# Substitutions in a helical minibinder against PSF3

The target is the DNA replication complex GINS protein PSF3 from Eremothecium, or possibly one domain of it.

Target sequence: MGYYDLDDILADSSKFACRFNYELPGLGYLEGNPGKPVGKHSKVELPLWLASVLATVTGEQEHVDEEALPFVEFLPPEMFSARVVNAIKADAPTLDVHSINGHFYALGTRWAALFSDAGLAGMLAGMVLERALEVQRHAASAAVEATAPTDATARMLQTLDEWERQLYRRAHAASRDAKLWAARR

Starting minibinder: SRRRLLYNARELRRLLEPLERYAKDNPDDDDPVVDKLIEPLRTKLRILLEELKKLDDDDDDDDDR

Co-folded model of the target and the binder:
Amino acid sequence: MGYYDLDDILADSSKFACRFNYELPGLGYLEGNPGKPVGKHSKVELPLWLASVLATVTGEQEHVDEEALPFVEFLPPEMFSARVVNAIKADAPTLDVHSINGHFYALGTRWAALFSDAGLAGMLAGMVLERALEVQRHAASAAVEATAPTDATARMLQTLDEWERQLYRRAHAASRDAKLWAARR
Amino acid sequence: SRRRLLYNARELRRLLEPLERYAKDNPDDDDPVVDKLIEPLRTKLRILLEELKKLDDDDDDDDDR
């Protein structure tokens, strides 16, 4: 019941590449220079929750006809790069999502909500559906046979992010419980 | 949710400490960038701590033993 809360905490701690728009004293520890300032235009990996807070606060307007910048801006994340998006469109069921990010769906949904990215949200929804059908099929088969996973199931499991792994575990347990109920009859 | 609030509050304190120390150590430094950042971060921390206190008050019936 609380495993999604834990996964959400871990996803919130995942780091994203960001750029500071202002020099800030004492924050050099964020880039490996403790006691020093973090530099203007420094690229630093920050947890999503922290980067999102820093991205909502703006500094000073440098010129009358310029906008004040947020303290931090996100760099384009690789997990939603054109390369990854194209791989998803080509063959979502076989993609090694785990190697991209073990918290792919948790981060993706949070990112889509934060930036109101309906395109990403739609892509994630379609991707989840295609992959969940495979996850459920493998979980039901493994539970019925009551043996070690096949090589095909083991390979499929290696591609799953954490949410999909939890889905597999739940589907496997549900199928096993149904088998035990049937055996009692 | 409590663990997440606690973790975030601790990280905000770590971020705030060097900024507040700089402002304290350099009272003559007219650096409005640091000043613009400190108060929003303090406000966020205050909100997180109030939410943590609400969660702790709701759990007052918990037996620590």
């Amino acid at each position: 019941m609380g495993y999604y809360d834990l996964d959400d905490i871990l996803a919130d701690s995942s780091k994203f590449a960001c750029r500071f728009n202002y020099e800030l004293p004492g924050l050099g520890y964020l880039e490996g220079n403790p006691g020093k300032p973090v530099g203007k235009h420094s690229k630093v990996e920050l947890p999503l929750w922290l980067a999102s807070v820093l991205a909502t606060v703006t500094g000073e307007q440098e010129h009358v006809d310029e906008e004040a910048l947020p303290f931090v801006e996100f760099l384009p994340p690789e997990m939603f790069s054109a390369r990854v998006v194209n791989a998803i469109k080509a063959d979502a069921p076989t993609l090694d999502v785990h190697s991209i990010n073990g918290h792919f769906y948790a981060l993706g949904t949070r990112w889509a909500a934060l930036f109101s990215d309906a395109g990403l949200a739609g892509m994630l929804a379609g991707m989840v559906l295609e992959r969940a059908l495979e996850v459920q099929r493998h979980a039901a088969s493994a539970a019925v046979e009551a043996t070690a996973p096949t090589d095909a199931t083991a390979r499929m499991l290696q591609t799953l992010d954490e949410w999909e792994r939890q889905l597999y575990r739940r589907a496997h347990a549900a199928s096993r419980d149904a088998k035990l109920w049937a055996a009692r009859r | 949710s409590r663990r997440r609030l606690l973790y975030n509050a601790r990280e905000l304190r770590r971020l705030l400490e060097p900024l507040e120390r700089y402002a304290k150590d350099n009272p003559d430094d007219d650096d409005p960038v640091v000043d613009k950042l400190i108060e929003p971060l303090r406000t966020k921390l205050r909100i997180l701590l109030e939410e943590l206190k609400k969660l702790d008050d709701d759990d007052d019936d918990d037996d620590d033993r």

The 65-residue binder lays two helices on the target. The first runs from the target's Asp8 and Ile9, past Trp49, to the loop bearing Pro25, Leu27 and Tyr29. The second meets the target's Leu24, Val57 and Phe71. Most contacts are nonpolar.

Every structure here, and every gain, loss or tie, is a computational estimate rather than a measurement. All substitutions are in the binder, and each variant is compared with its parent, the best design so far.

## Glu11 to Ile, Arg14 to Asn, Leu19 to Ile

The first variant has isoleucine in place of Glu11 and Leu19, and asparagine in place of Arg14. These first-helix residues touch the target's Trp49, Pro25 and Leu27, and Tyr29, respectively. Predicted affinity is lower, and the parent stays. The variant cannot be placed reliably, so contacts offer no explanation.

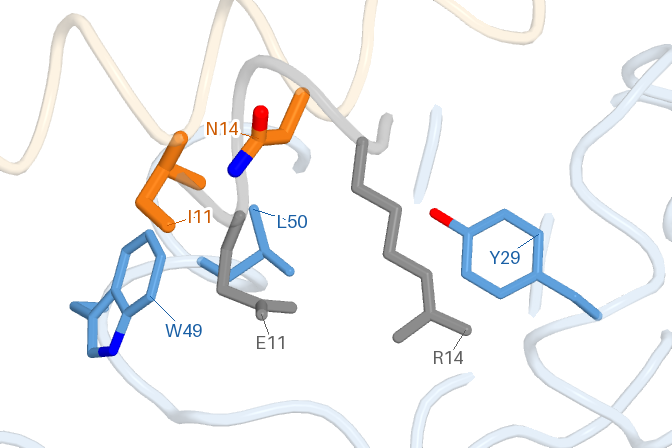
Substitutions at binder positions 11 and 14 near Tyr29, Trp49 and Leu50, with old side chains gray, new ones orange and target residues blue. Only one of the repeated predictions is pictured each time, with dashes for its possible hydrogen bonds; the text follows the consensus of the predictions, so the two can differ.

## Glu11 to Gln, Pro18 to Asn

Glutamine stands in place of Glu11, beside the target's Trp49, and asparagine in place of Pro18, which rests on the target's Gly26. The pair is computed to be unfavorable and is dropped. The binding position is uncertain, and either change could be responsible.

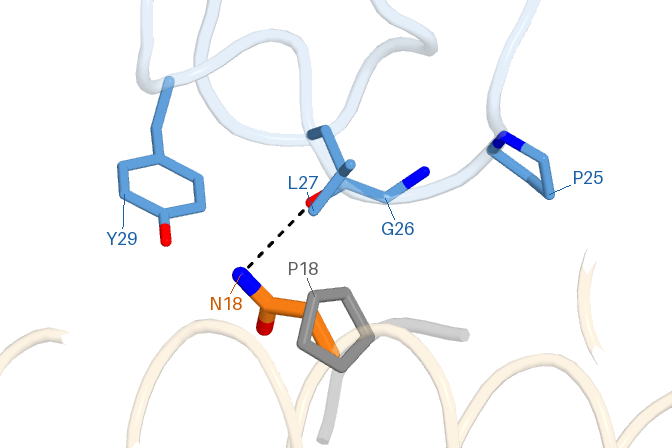
Asparagine in place of Pro18, near the target's Pro25, Gly26, Leu27 and Tyr29.

## Arg4 to Leu, Lys44 to Tyr

Leucine in place of Arg4 accompanies tyrosine in place of Lys44. Arg4 forms a salt bridge with the target's Asp8 and touches Ile9, but lies near the like-charged Arg110; Lys44 only grazes the target's Val53.

Predicted affinity hardly moves, so the parent is retained. Leu4 makes no lasting contact, while Tyr44 lies against the target's Trp49 and Val53. Added packing may offset the lost bridge.

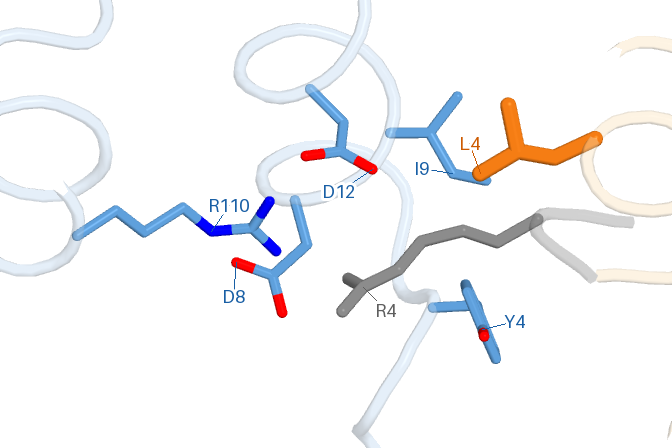
Leucine in place of Arg4, near the target's Asp8, Ile9, Asp12 and Arg110.

## Leu15 to Tyr, Val34 to Phe

This variant carries tyrosine in place of Leu15, which touches the target's Leu27, and phenylalanine in place of Val34, which touches its Pro25. The modelled interface deteriorates, and both are discarded. One ring or both may be too bulky, though no dependable pose confirms this.

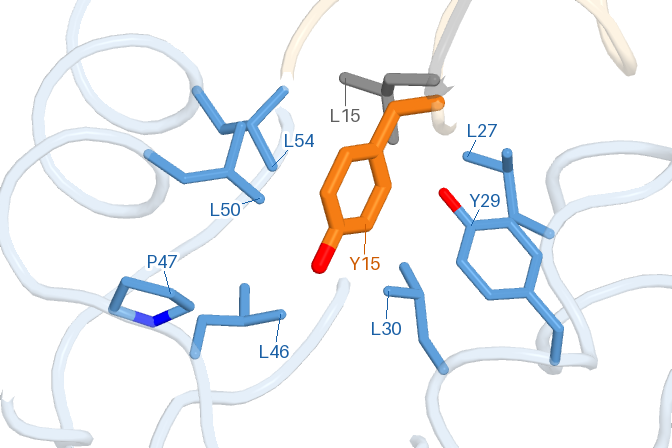
Tyrosine in place of Leu15, laid onto the parent's pose near the target's Leu27, Tyr29, Leu30 and Leu50.

## Pro18 to Gly

Glycine in place of Pro18 removes the ring that meets the target's Gly26. The substitution is predicted to be very harmful and is rejected. Its placement is unresolved, but proline plausibly supplies a rigid, nonpolar surface against the loop that neither glycine nor asparagine reproduces.

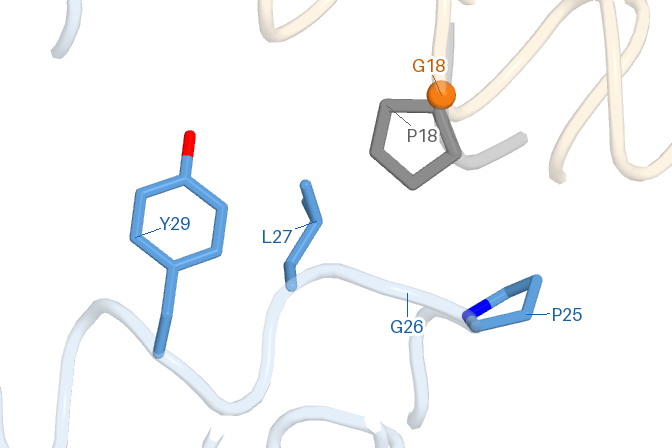
Glycine in place of Pro18, beside the target's Pro25, Gly26 and Leu27.

## Tyr22 to Asn

Asparagine goes in place of the binder's Tyr22, which leans on the target's Pro25. Predicted affinity is higher, and this variant becomes the parent.

Asn22 still touches Pro25. The binder's Leu15 now reaches the target's Leu50, and Leu37 reaches Leu54, although Arg4 loses its salt bridge. The smaller side chain may let both helices settle against the target's leucines.

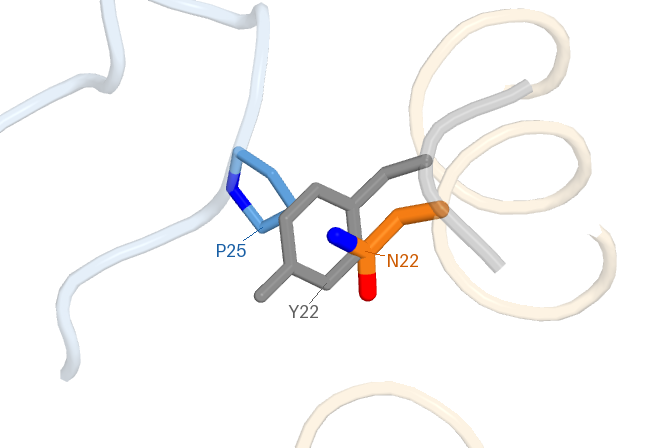
Asparagine in place of the binder's Tyr22, next to the target's Pro25.

## Leu15 to Met, Pro32 to Ala

Methionine is put in place of Leu15, now against the target's Leu27 and Leu50, and alanine in place of Pro32, which touches its Glu60. Together they are predicted to stabilize the complex, and both carry forward.

Met15 keeps both contacts and adds the target's Leu54. Ala32 has no steady partner, and the binder's Val34 gains the target's Leu24. A longer, flexible side chain probably suits this leucine patch, but Ala32 may share the credit.

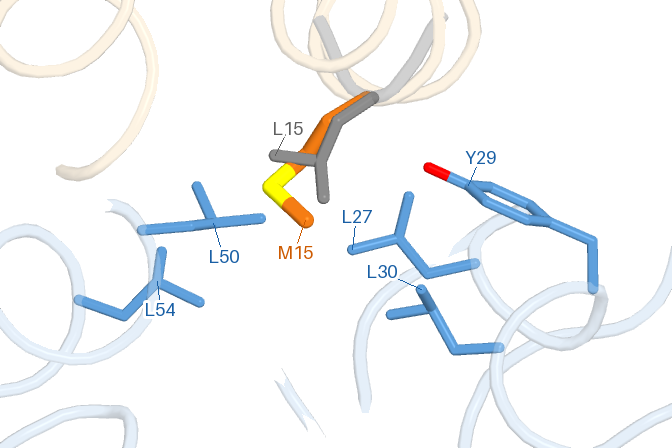
Methionine in place of Leu15, among the target's Leu27, Leu30, Leu50 and Leu54.

## Arg4 to Met, Glu11 to Pro, Leu12 to Ala

Here methionine is in place of Arg4, proline in place of Glu11 and alanine in place of Leu12. Arg4 now touches the target's Asp12, and the other two contact its Trp49. The set is computed to be strongly unfavorable and is abandoned.

Met4 meets the target's Leu10, and Pro11 only brushes Tyr29 and Leu50. Ala12 still touches Trp49, but the binder's Asn8 does not. Proline may distort the helix, while alanine offers the indole less surface.

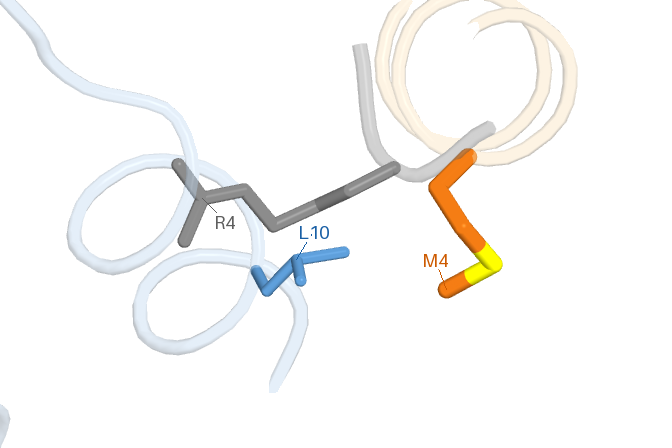
Methionine in place of Arg4 near the target's Leu10, with the parent laid onto the variant's pose.

## Asn8 to Ile, Asp31 to Arg, Pro40 to Trp

The substitutions are isoleucine in place of Asn8, arginine in place of Asp31 and tryptophan in place of Pro40. Asn8 hydrogen-bonds to the target's Trp49, Asp31 skims its Glu60, and Pro40 rests on its Val57. Predicted affinity is lower, leaving the parent unchanged.

Ile8 touches Trp49 without the bond, and Arg31 finds no regular partner. Trp40 keeps Val57 and bonds to the target's Val53 backbone, but the binder's Val34 loses Leu24 and Leu37 loses Leu54. The large ring may dislodge the second helix.

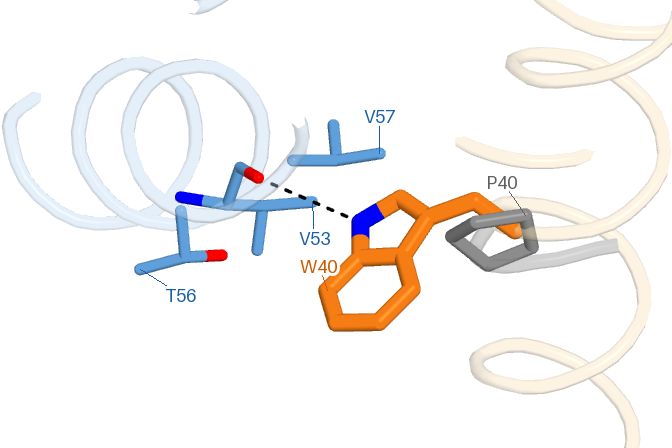
Tryptophan in place of Pro40, near the target's Val53, Thr56 and Val57.

## Asn8 to Met

Methionine in place of Asn8 changes only this partner of the target's Trp49. It is predicted to be harmless but brings no gain, and is not kept. Met8 lies against the ring, and the binder's Arg4 regains the target's Ile9. The hydrogen bond appears replaceable by packing.

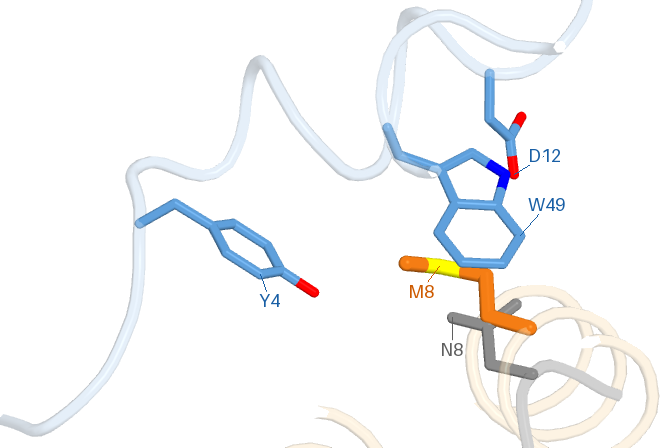
Methionine in place of Asn8, near the target's Tyr4, Asp12 and Trp49.

## Lys36 to Gly

Glycine is tried in place of Lys36, which bonds to the target's Gly59 backbone and touches Phe71. Predicted affinity is essentially unchanged, and the parent stands. Gly36 scarcely reaches the target's Val57 and Phe71, while the binder's Met15 gains a backbone hydrogen bond to the target's Tyr29. Lysine seems to contribute little overall.

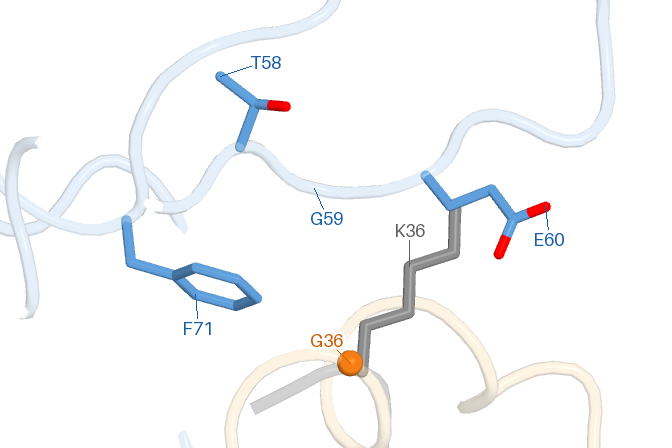
Glycine in place of Lys36, by the target's Thr58, Gly59, Glu60 and Phe71.

## Leu19 to Asn, Asp31 to Glu, Leu37 to Phe

Asparagine in place of Leu19 joins glutamate in place of Asp31 and phenylalanine in place of Leu37. Leu19 touches the target's Pro25, Asp31 grazes its Glu60, and Leu37 nestles among its Leu24, Leu54, Val57 and Phe71. The modelled interface deteriorates sharply, and none is retained.

Asn19 meets the target's Leu27, Glu31 has no stable contact, and Phe37 extends to the target's Phe20, Leu27 and Leu30. The binder shifts, and Met15 loses Leu27 and Leu54. Phenylalanine may crowd methionine out, and a polar residue at 19 may suit the nonpolar loop poorly.

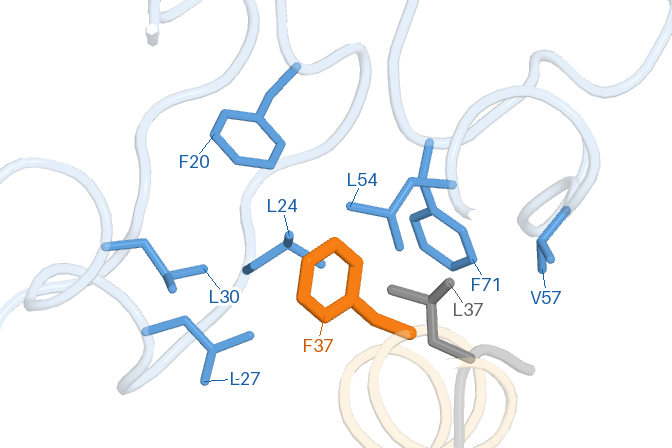
Phenylalanine in place of Leu37, among the target's Phe20, Leu24, Leu27, Leu54 and Phe71.

## Asn8 to Arg, Asn26 to Ala, Lys36 to Arg

This variant has arginine in place of both Asn8 and Lys36, which bond to the target's Trp49 and Gly59, and alanine in place of Asn26, a loop residue without steady target contact. The combination is predicted to be helpful and becomes the parent.

Arg8 lies on Trp49 and forms a salt bridge with the target's Asp12, while Arg4 recovers its bridge to Asp8. Arg36 bonds to the target's Thr58 side chain and the Thr58 and Gly59 backbone. Ala26 remains uninvolved. Arginine's reach and multiple hydrogen-bond donors probably help, though no substitution is isolated.

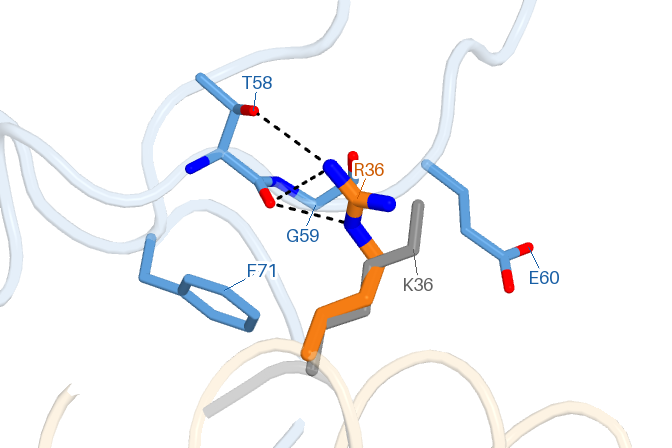
Arginine in place of Lys36, by the target's Thr58, Gly59 and Phe71.

## Leu19 to Trp, Arg36 to Tyr

Tryptophan sits in place of Leu19, which touches the target's Pro25 and Leu27, and tyrosine in place of Arg36, the partner of its Thr58 and Gly59. Predicted affinity is much lower, so the parent remains. No trustworthy pose emerges; crowding at 19 and lost hydrogen bonds at 36 are both possible causes.

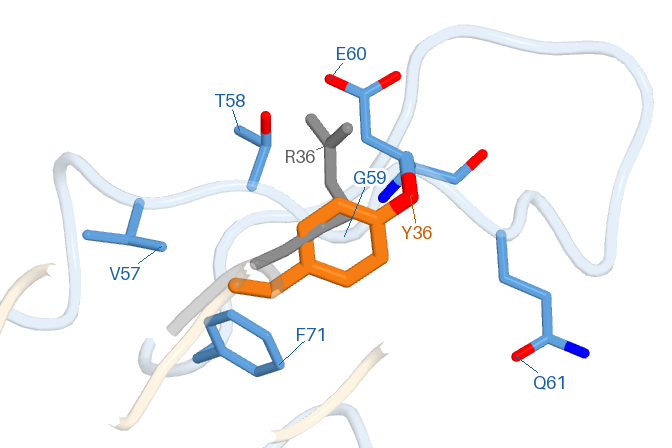
Tyrosine in place of Arg36, near the target's Thr58, Gly59, Glu60 and Phe71.

## Ser1 to Lys, Met15 to Ile

Lysine is placed at the terminus in place of Ser1, which skims the target's Asp5, Asp8 and Ile9. Isoleucine goes in place of Met15, which spans its Leu27, Leu50 and Leu54. The pair is predicted to destabilize the complex greatly and is dropped.

Lys1 makes no consistent contact, and Ile15 retains only Leu27. The binder's Leu19 also loses Leu27. Shorter, β-branched isoleucine probably cannot span the patch, although Lys1 may contribute.

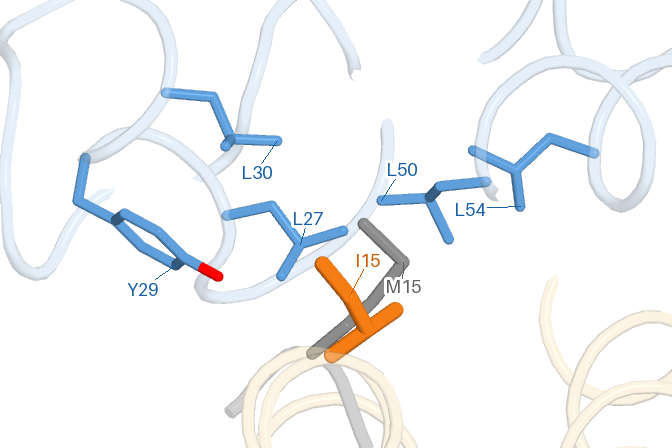
Isoleucine in place of Met15, near the target's Leu27, Leu50 and Leu54.

## The resulting design

The best design carries Arg8, Met15, Asn22, Ala26, Ala32 and Arg36. Its predicted affinity is far higher than that of the start, and its interface is modelled with confidence.

Final sequence: SRRRLLYRARELRRMLEPLERNAKDAPDDDDAVVDRLIEPLRTKLRILLEELKKLDDDDDDDDDR

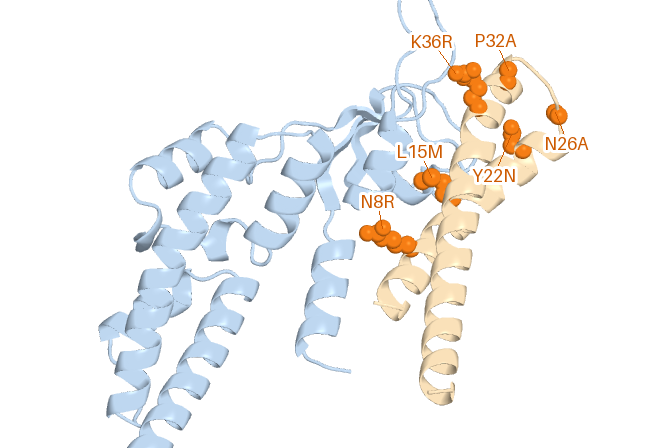
The final complex, with the target pale blue, the binder pale orange and side chains that differ from the start as orange spheres.

## What this target wants

The predictions favor an aliphatic center: flexible methionine at binder position 15 across the target's Leu27, Leu50 and Leu54, with leucines at 19 and 37. Against the target's Pro25 and Gly26, they favor proline at binder position 18 and asparagine over tyrosine at 22.

Around this center, the preferred design covers the target's Trp49 with Arg8, Glu11 and Leu12. Its arginines at 4 and 8 pair with the target's Asp8 and Asp12, and Arg36 bonds to the target's Thr58 and Gly59. These arginine sites also accept some uncharged residues without predicted loss.

The clearest thing to avoid is glycine at binder position 18. The predictions also disfavor aromatic rings at 15, 19, 34, 37 and 40, isoleucine at 15 and proline at 11, though each of these was tried only alongside other substitutions.